Student: The target is the ATP synthase epsilon chain from Pseudomonadota: MRLRLTSLGEVLIDAEVKSVRAEDGSGAFGILPRHVDFLTALSVGVLTWHDTDNTAHHCAVRGGVLTVNDGDVAVATREGVVDDDLNHLESTVLASFRSRDEEEQKARLGGHQLGLRVAREILRYLNPGRGGLP

The starting minibinder is: GKIKDSDDELSLLAIILEGQKFSKKMKKLMANFIKRIIKESDVGILVSDPERAASLYEVAQYNPDIETKENEDGSMVFSLKN

The two are predicted to dock like this:
Amino acid sequence: MRLRLTSLGEVLIDAEVKSVRAEDGSGAFGILPRHVDFLTALSVGVLTWHDTDNTAHHCAVRGGVLTVNDGDVAVATREGVVDDDLNHLESTVLASFRSRDEEEQKARLGGHQLGLRVAREILRYLNPGRGGLP
Amino acid sequence: GKIKDSDDELSLLAIILEGQKFSKKMKKLMANFIKRIIKESDVGILVSDPERAASLYEVAQYNPDIETKENEDGSMVFSLKN
Repeated sequence: MRLRLTSLGEVLIDAEVKSVRAEDGSGAFGILPRHVDFLTALSVGVLTWHDTDNTAHHCAVRGGVLTVNDGDVAVATREGVVDDDLNHLESTVLASFRSRDEEEQKARLGGHQLGLRVAREILRYLNPGRGGLP
Repeated sequence: GKIKDSDDELSLLAIILEGQKFSKKMKKLMANFIKRIIKESDVGILVSDPERAASLYEVAQYNPDIETKENEDGSMVFSLKN
């Protein structure tokens, strides 16, 4: 089973693996060889895989998309940090990722972008079917 | 999008599309995923990069509920019909 993990157009991992574990909005799940075709959005969390030597590897991901296509796993994420220290990933890196997501949400909601997005929401509620105004 | 920058989510899917070929069955799953993203945003989603927009447009054709509008610069807005 092949895992390809990409961040910002850069390949972080491209390797043969025995298993992948990830987390989406519904919780944690595992992928083994011969898994059915699948697509989901990843939460902020840790992606774990076992290599062909059955060694565990970890990468913190800041959201993402995961596909299983003909047994192969592809992940694209906004940001990935590969580290052997799972405790550091879970305690420090994930906290940093959640803080960055909060800052990005504030920036999108603040200033000019908030005013434009609120106006689009009002127009959508008043005029159903006019979504996607520039 | 309105609620969050849904451009990132569609851009991430476009990155996956660059890495390999997908069956018609997978393209249909991807189109249904695009529809879900649009529905959660409640507004149209802009994909600014023309190459990524074109790749997503091809996949979006596998779900008839998705409406697309191409801008002059090659970017596209993905929305739901209604």

Where do they meet?

Tutor: Mostly on the target's strands, where Leu39, Val65, Thr67, Ala74 and Ala76 form a largely nonpolar surface, with Asp37, Asn69 and Arg78 around it. The binder presents Leu12, Ile15 and Ile16 from its first helix, a loop, and Met26, Met30 and Phe33 from its second helix. Every structure and binding effect here is computed, not measured.

Student: Is the binder change Gln20Lys an upgrade over the parent sequence, meaning the best design so far?

Tutor: No, it's predicted to be a sideways move. Gln20, in the loop, hydrogen-bonds to target Asn69, while lysine only grazes target Asp72. That bond seems dispensable here. The parent stays.

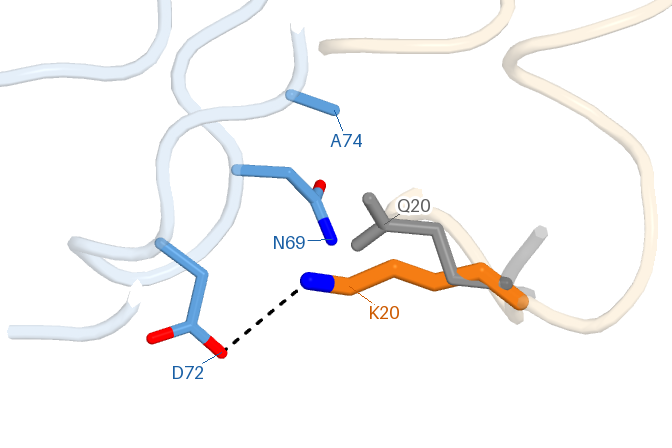
Gln20Lys near target Asn69 and Asp72, with the old side chain gray, the new one orange and target residues blue. Each close-up shows one of several predicted models, with close polar atoms joined by dashes; the discussion ignores those that don't recur across predictions.

Student: Does Phe22Pro improve, impair or maintain binding?

Tutor: The prediction is that it improves it, so this mutant becomes the parent. Phenylalanine rests against target Asn69, which proline hardly reaches, but the binder shifts, bringing its Leu12 onto target Leu8 and its Asp8 onto target Arg78. Proline may help by restricting the loop's shape.

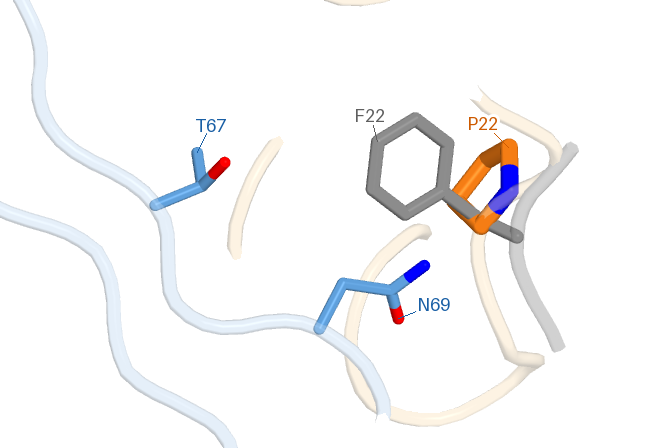
Phe22Pro beside target Thr67 and Asn69.

Student: Does the Ser23Val, Phe33Tyr mutant outperform the parent?

Tutor: Yes, it's predicted to, and both changes carry forward. In the loop, valine gives up serine's side-chain hydrogen bonds to target Asp37 and Asn69 but keeps the backbone bond to Asn69. Tyrosine still covers target Leu39 and Val65, though not Ala41, and binder Lys25 now meets target Asp37. Neither change can be credited separately.

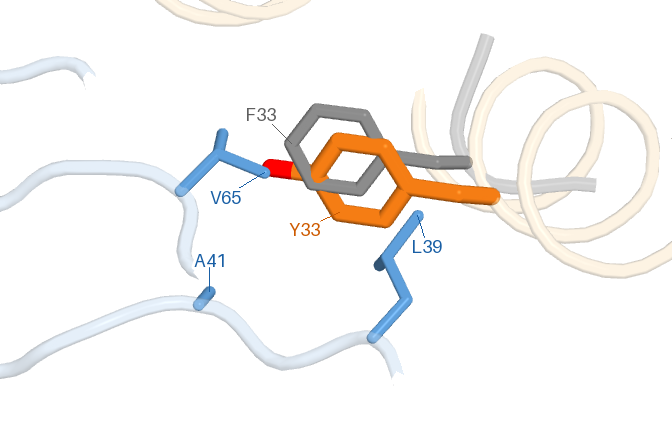
Phe33Tyr with target Leu39, Ala41 and Val65.

Student: Does Asp8Ala with Leu12Glu damage the interface?

Tutor: Yes, predicted binding suffers, and both are dropped. Alanine loses the salt bridge to target Arg78. Glutamate forms its own, yet gives up leucine's contacts with target Leu8 and Thr77. A charge may be a poor substitute for nonpolar packing there, though the two changes are confounded.

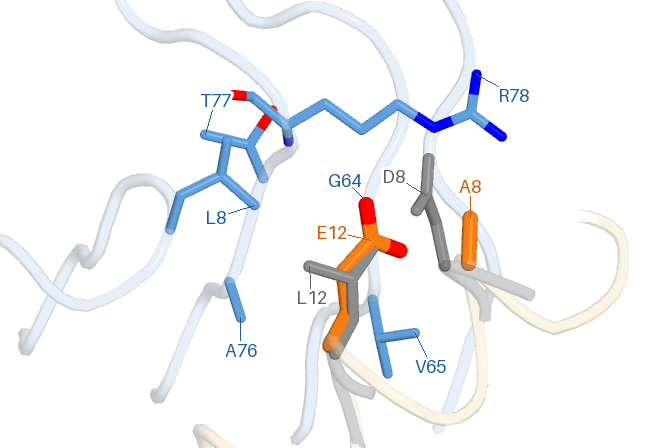
Leu12Glu and Asp8Ala near target Leu8, Ala76 and Arg78.

Student: Is Ile15Glu with Ile37Leu an upgrade?

Tutor: No, the model makes it a sideways move, and neither is kept. Glutamate trades isoleucine's contact with target Leu8 for hydrogen bonds to target Thr6 and the Gly9 backbone. Binder position 37 has no lasting target contact with either side chain.

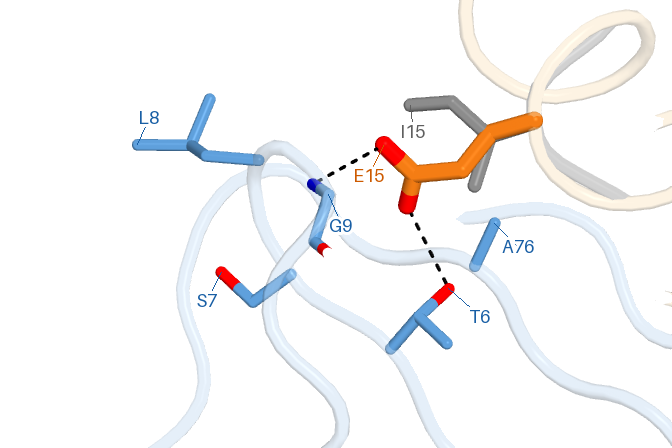
Ile15Glu near target Thr6, Leu8 and Gly9.

Student: What is the estimate for Leu12Arg with Gln20Arg?

Tutor: It likely impairs binding severely. Arg12 loses leucine's contacts with target Leu8 and Gly64 and puts a positive charge near target Arg78, which plausibly repels it. Arg20 loses the glutamine's current hydrogen bond to target Thr67 and its contact with Asn69. Either could contribute.

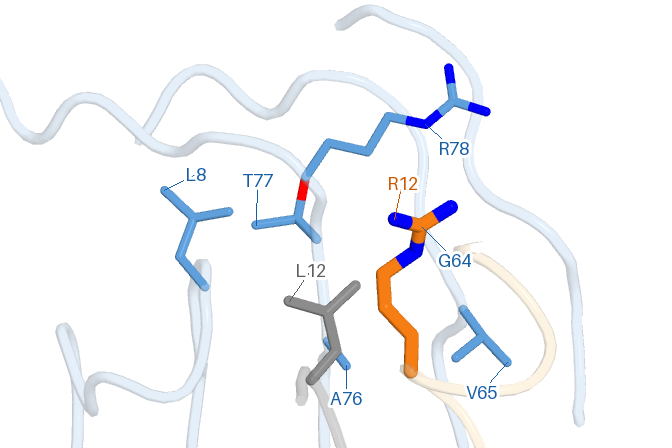
Leu12Arg near target Leu8, Gly64 and Arg78.

Student: Does Asp8Met outperform the parent sequence?

Tutor: No, they're predicted to perform alike, so aspartate stays. Methionine lies against target Leu8 and Arg78, perhaps offsetting the lost salt bridge, while binder Leu12 slips off that leucine.

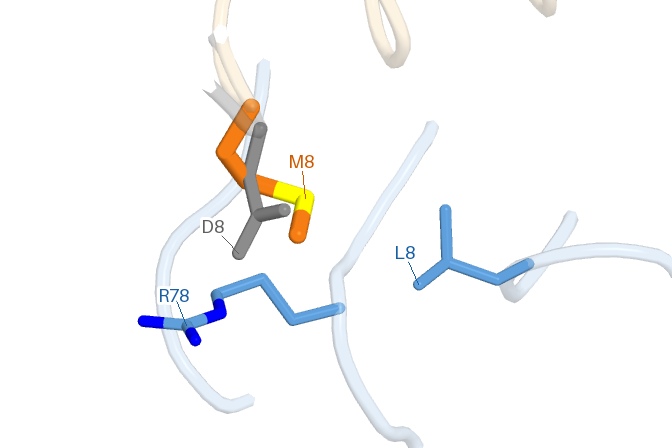
Asp8Met beside target Leu8 and Arg78.

Student: Does Met26Gly damage the interface?

Tutor: Yes, modelled binding suffers badly. Met26 reaches from the second helix to target Asp37, Phe38, Leu39, Thr67 and Asn69, whereas glycine only brushes Asp37. It probably leaves a gap, and may also loosen the helix.

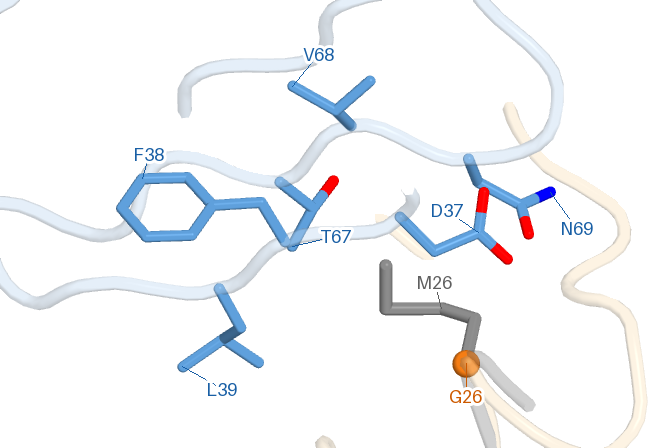
Met26Gly with target Asp37, Phe38, Leu39, Thr67 and Asn69.

Student: Is Ile15Glu alone an upgrade?

Tutor: No, it's a predicted sideways move, and isoleucine stays. Glutamate keeps contact with target Leu8 and Ala76 and again hydrogen-bonds to target Thr6 and the Gly9 backbone. With polar partners within reach, this position apparently accepts either chemistry.

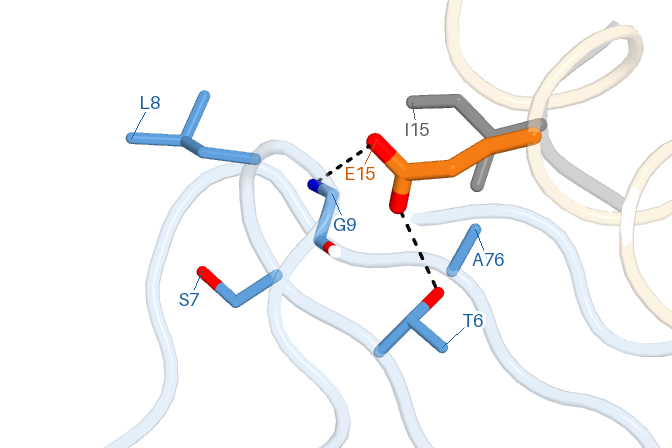
Ile15Glu among target Thr6, Leu8, Gly9 and Ala76.

Student: Does Asp8Ser improve, impair or maintain binding?

Tutor: It's expected to maintain it, leaving the parent unchanged. Serine loses the salt bridge to target Arg78 and finds no stable replacement. That bridge therefore seems to add little, which points to Leu12Glu as the likelier cause of the earlier loss with Asp8Ala.

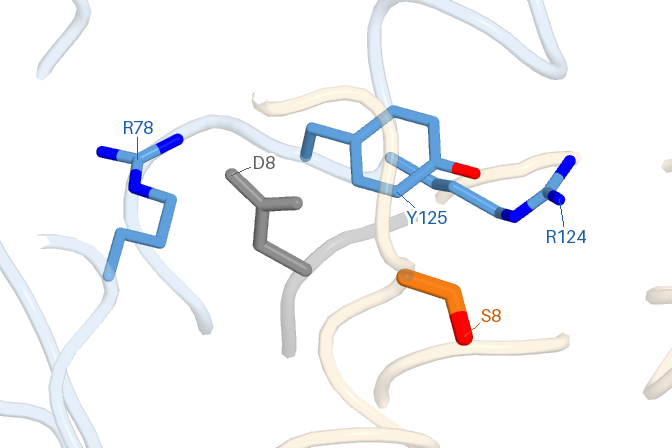
Asp8Ser with target Arg78, Arg124 and Tyr125.

Student: Does Glu9Asn outperform the parent?

Tutor: Yes, in the predictions it does, and it becomes the new parent. On the first helix, glutamate only skims target Val65 and Arg78, and asparagine skims just Val65. The binder shifts, but the contacts don't explain the gain.

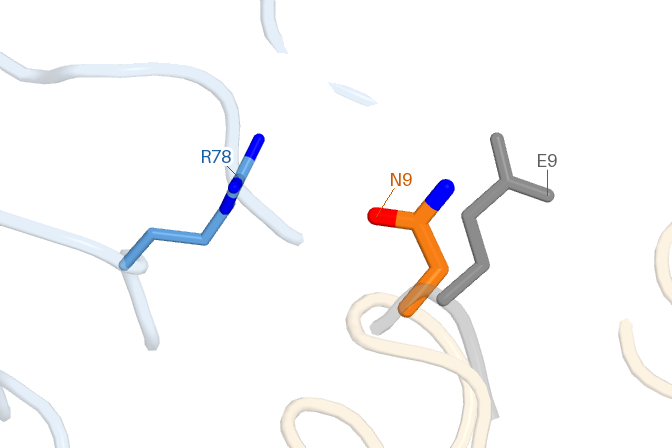
Glu9Asn near target Arg78.

Student: Would Met30Ile damage the interface?

Tutor: Yes, predicted binding drops sharply. Both side chains touch target Leu39, but neighbors on the second helix lose contacts: Met26 with target Leu39, Leu29 with target Phe38, and Tyr33 with target Val65. Isoleucine branches close to the backbone and may fit poorly where flexible methionine fits well.

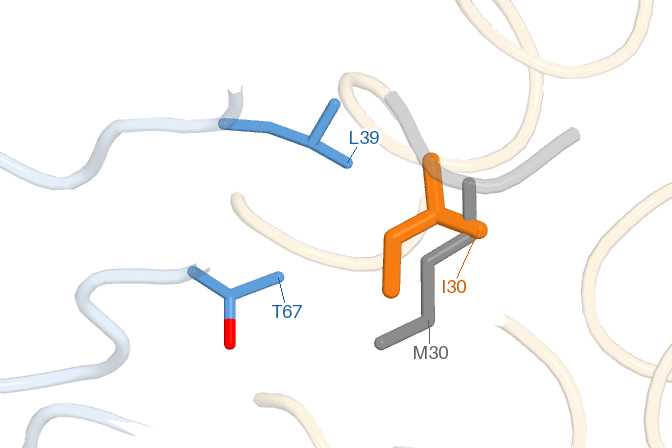
Met30Ile beside target Leu39 and Thr67.

Student: Is Ile16Thr with Tyr33Asp an upgrade?

Tutor: No, it's a large predicted downgrade. Threonine keeps target Val65, Thr67 and Ala76 but loses Ala74; aspartate keeps target Leu39 but loses Val65. Both put smaller, more polar groups on a nonpolar surface, a plausible cost that can't be divided between them.

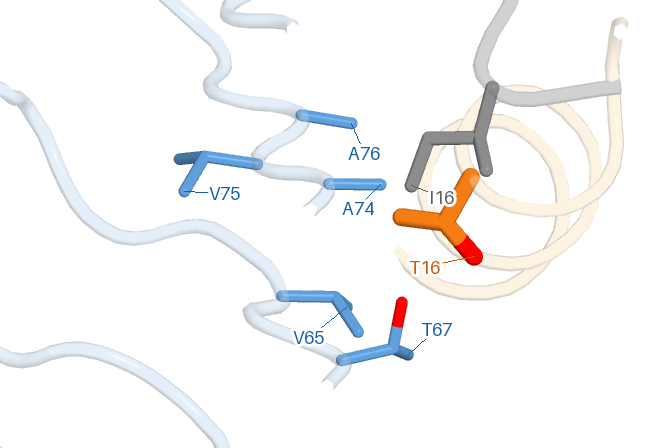
Ile16Thr with target Val65, Thr67, Ala74 and Ala76.

Student: What is the estimate for Val23Ser with Met30Val?

Tutor: It likely impairs binding greatly. Serine regains its hydrogen bonds to target Asp37 and Asn69, and Val30 still touches target Leu39, but the binder moves and its Ile15 leaves target Ala76. Valine branches like isoleucine, so position 30 is a suspect, though this mutant doesn't isolate it.

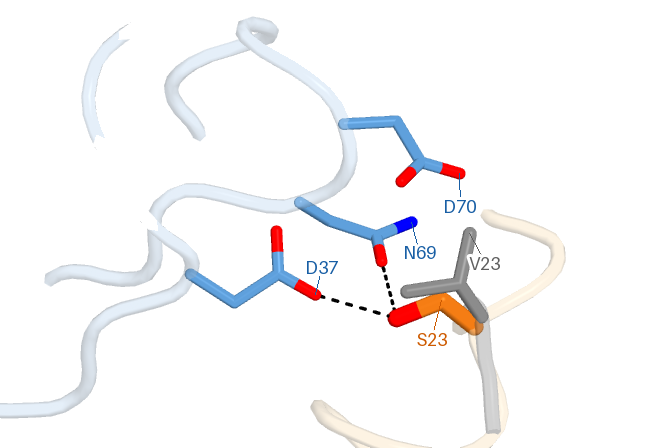
Val23Ser near target Asp37 and Asn69, with the old binder laid onto the new pose.

Student: Does Pro22Phe outperform the parent sequence?

Tutor: No, it's predicted to underperform by a wide margin. Phenylalanine regains its contact with target Asn69, but binder Gln20 loses its hydrogen bond to target Thr67, and binder Val23 its backbone bond to target Asn69. This supports the idea that proline positions the loop.

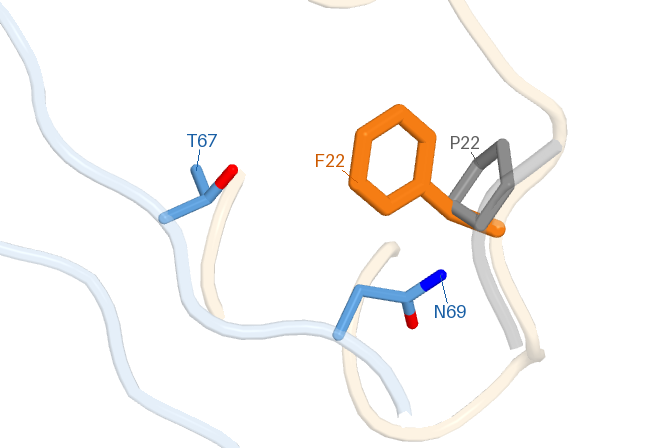
Pro22Phe beside target Thr67 and Asn69.

Student: Does Leu12Met with Leu13Asn damage the interface?

Tutor: Yes, computed binding suffers heavily. In the parent, Leu12 nestles among target Leu8, Gly64, Ala76, Thr77 and Arg78, while Leu13 only grazes target Leu39 and Val65. The mutant has no reliably predicted placement, so its contacts can't tell us why.

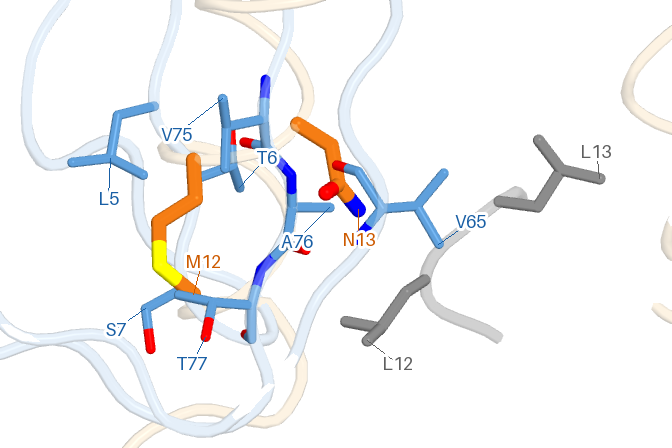
Leu12Met and Leu13Asn near target Val65, Ala76 and Thr77, with the mutant laid onto the earlier design's pose.

Student: Is Leu12Ile an upgrade?

Tutor: No, the model shows a steep downgrade. Isoleucine touches target Gly64, Val65 and Ala76 but misses Leu8, Thr77 and Arg78. The two residues are isomers, so shape apparently matters here as well as hydrophobicity.

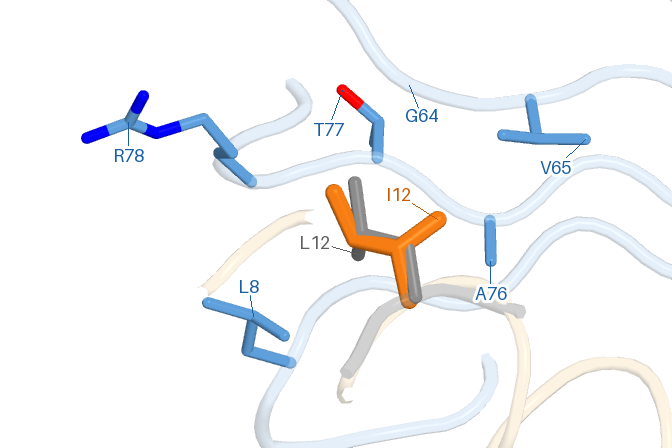
Leu12Ile among target Leu8, Gly64, Val65, Ala76, Thr77 and Arg78.

Student: Does Leu29Asn improve, impair or maintain binding?

Tutor: It's expected to impair it severely. Leucine leans on target Phe38, whereas asparagine just brushes target Leu39, and binder Lys25 loses target Asp37. A short polar amide probably can't replace that nonpolar contact.

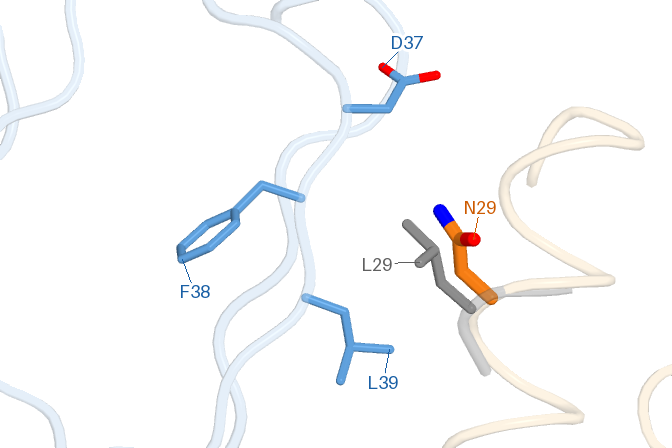
Leu29Asn near target Asp37, Phe38 and Leu39.

Student: Which design is best overall?

Tutor: The one carrying Glu9Asn, Phe22Pro, Ser23Val and Phe33Tyr, predicted to bind far better than the start, with a confidently modelled interface: GKIKDSDDNLSLLAIILEGQKPVKKMKKLMANYIKRIIKESDVGILVSDPERAASLYEVAQYNPDIETKENEDGSMVFSLKN

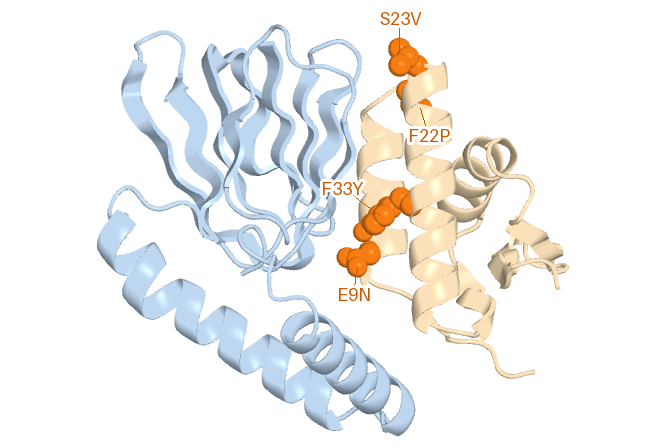
The final complex, with the target pale blue, the binder pale orange and side chains that differ from the start as orange spheres.

Student: So what does this target want from a binder?

Tutor: The predictions favor closely fitted nonpolar side chains on both helices: Leu12 by target Ala76 and Thr77, Met26 spanning target Asp37 to Leu39 and Thr67, Leu29 on target Phe38, and Met30 on target Leu39. Ile16 and Tyr33 cover target Val65 and seem worth keeping, though that evidence comes from changing them together.

In the loop they favor Pro22, with backbone hydrogen bonds from Lys21 and Val23 to target Asn69. They prefer asparagine to glutamate at binder position 9, for unclear reasons, and tolerate methionine or serine at 8 and glutamate at 15.

They argue against branching near the backbone at 12 or 30, removing the side chain at 26, a small polar residue at 29, and probably either charge at 12. Extra hydrogen bonds or salt bridges are no assurance of better predicted binding, especially when they come at the expense of packing.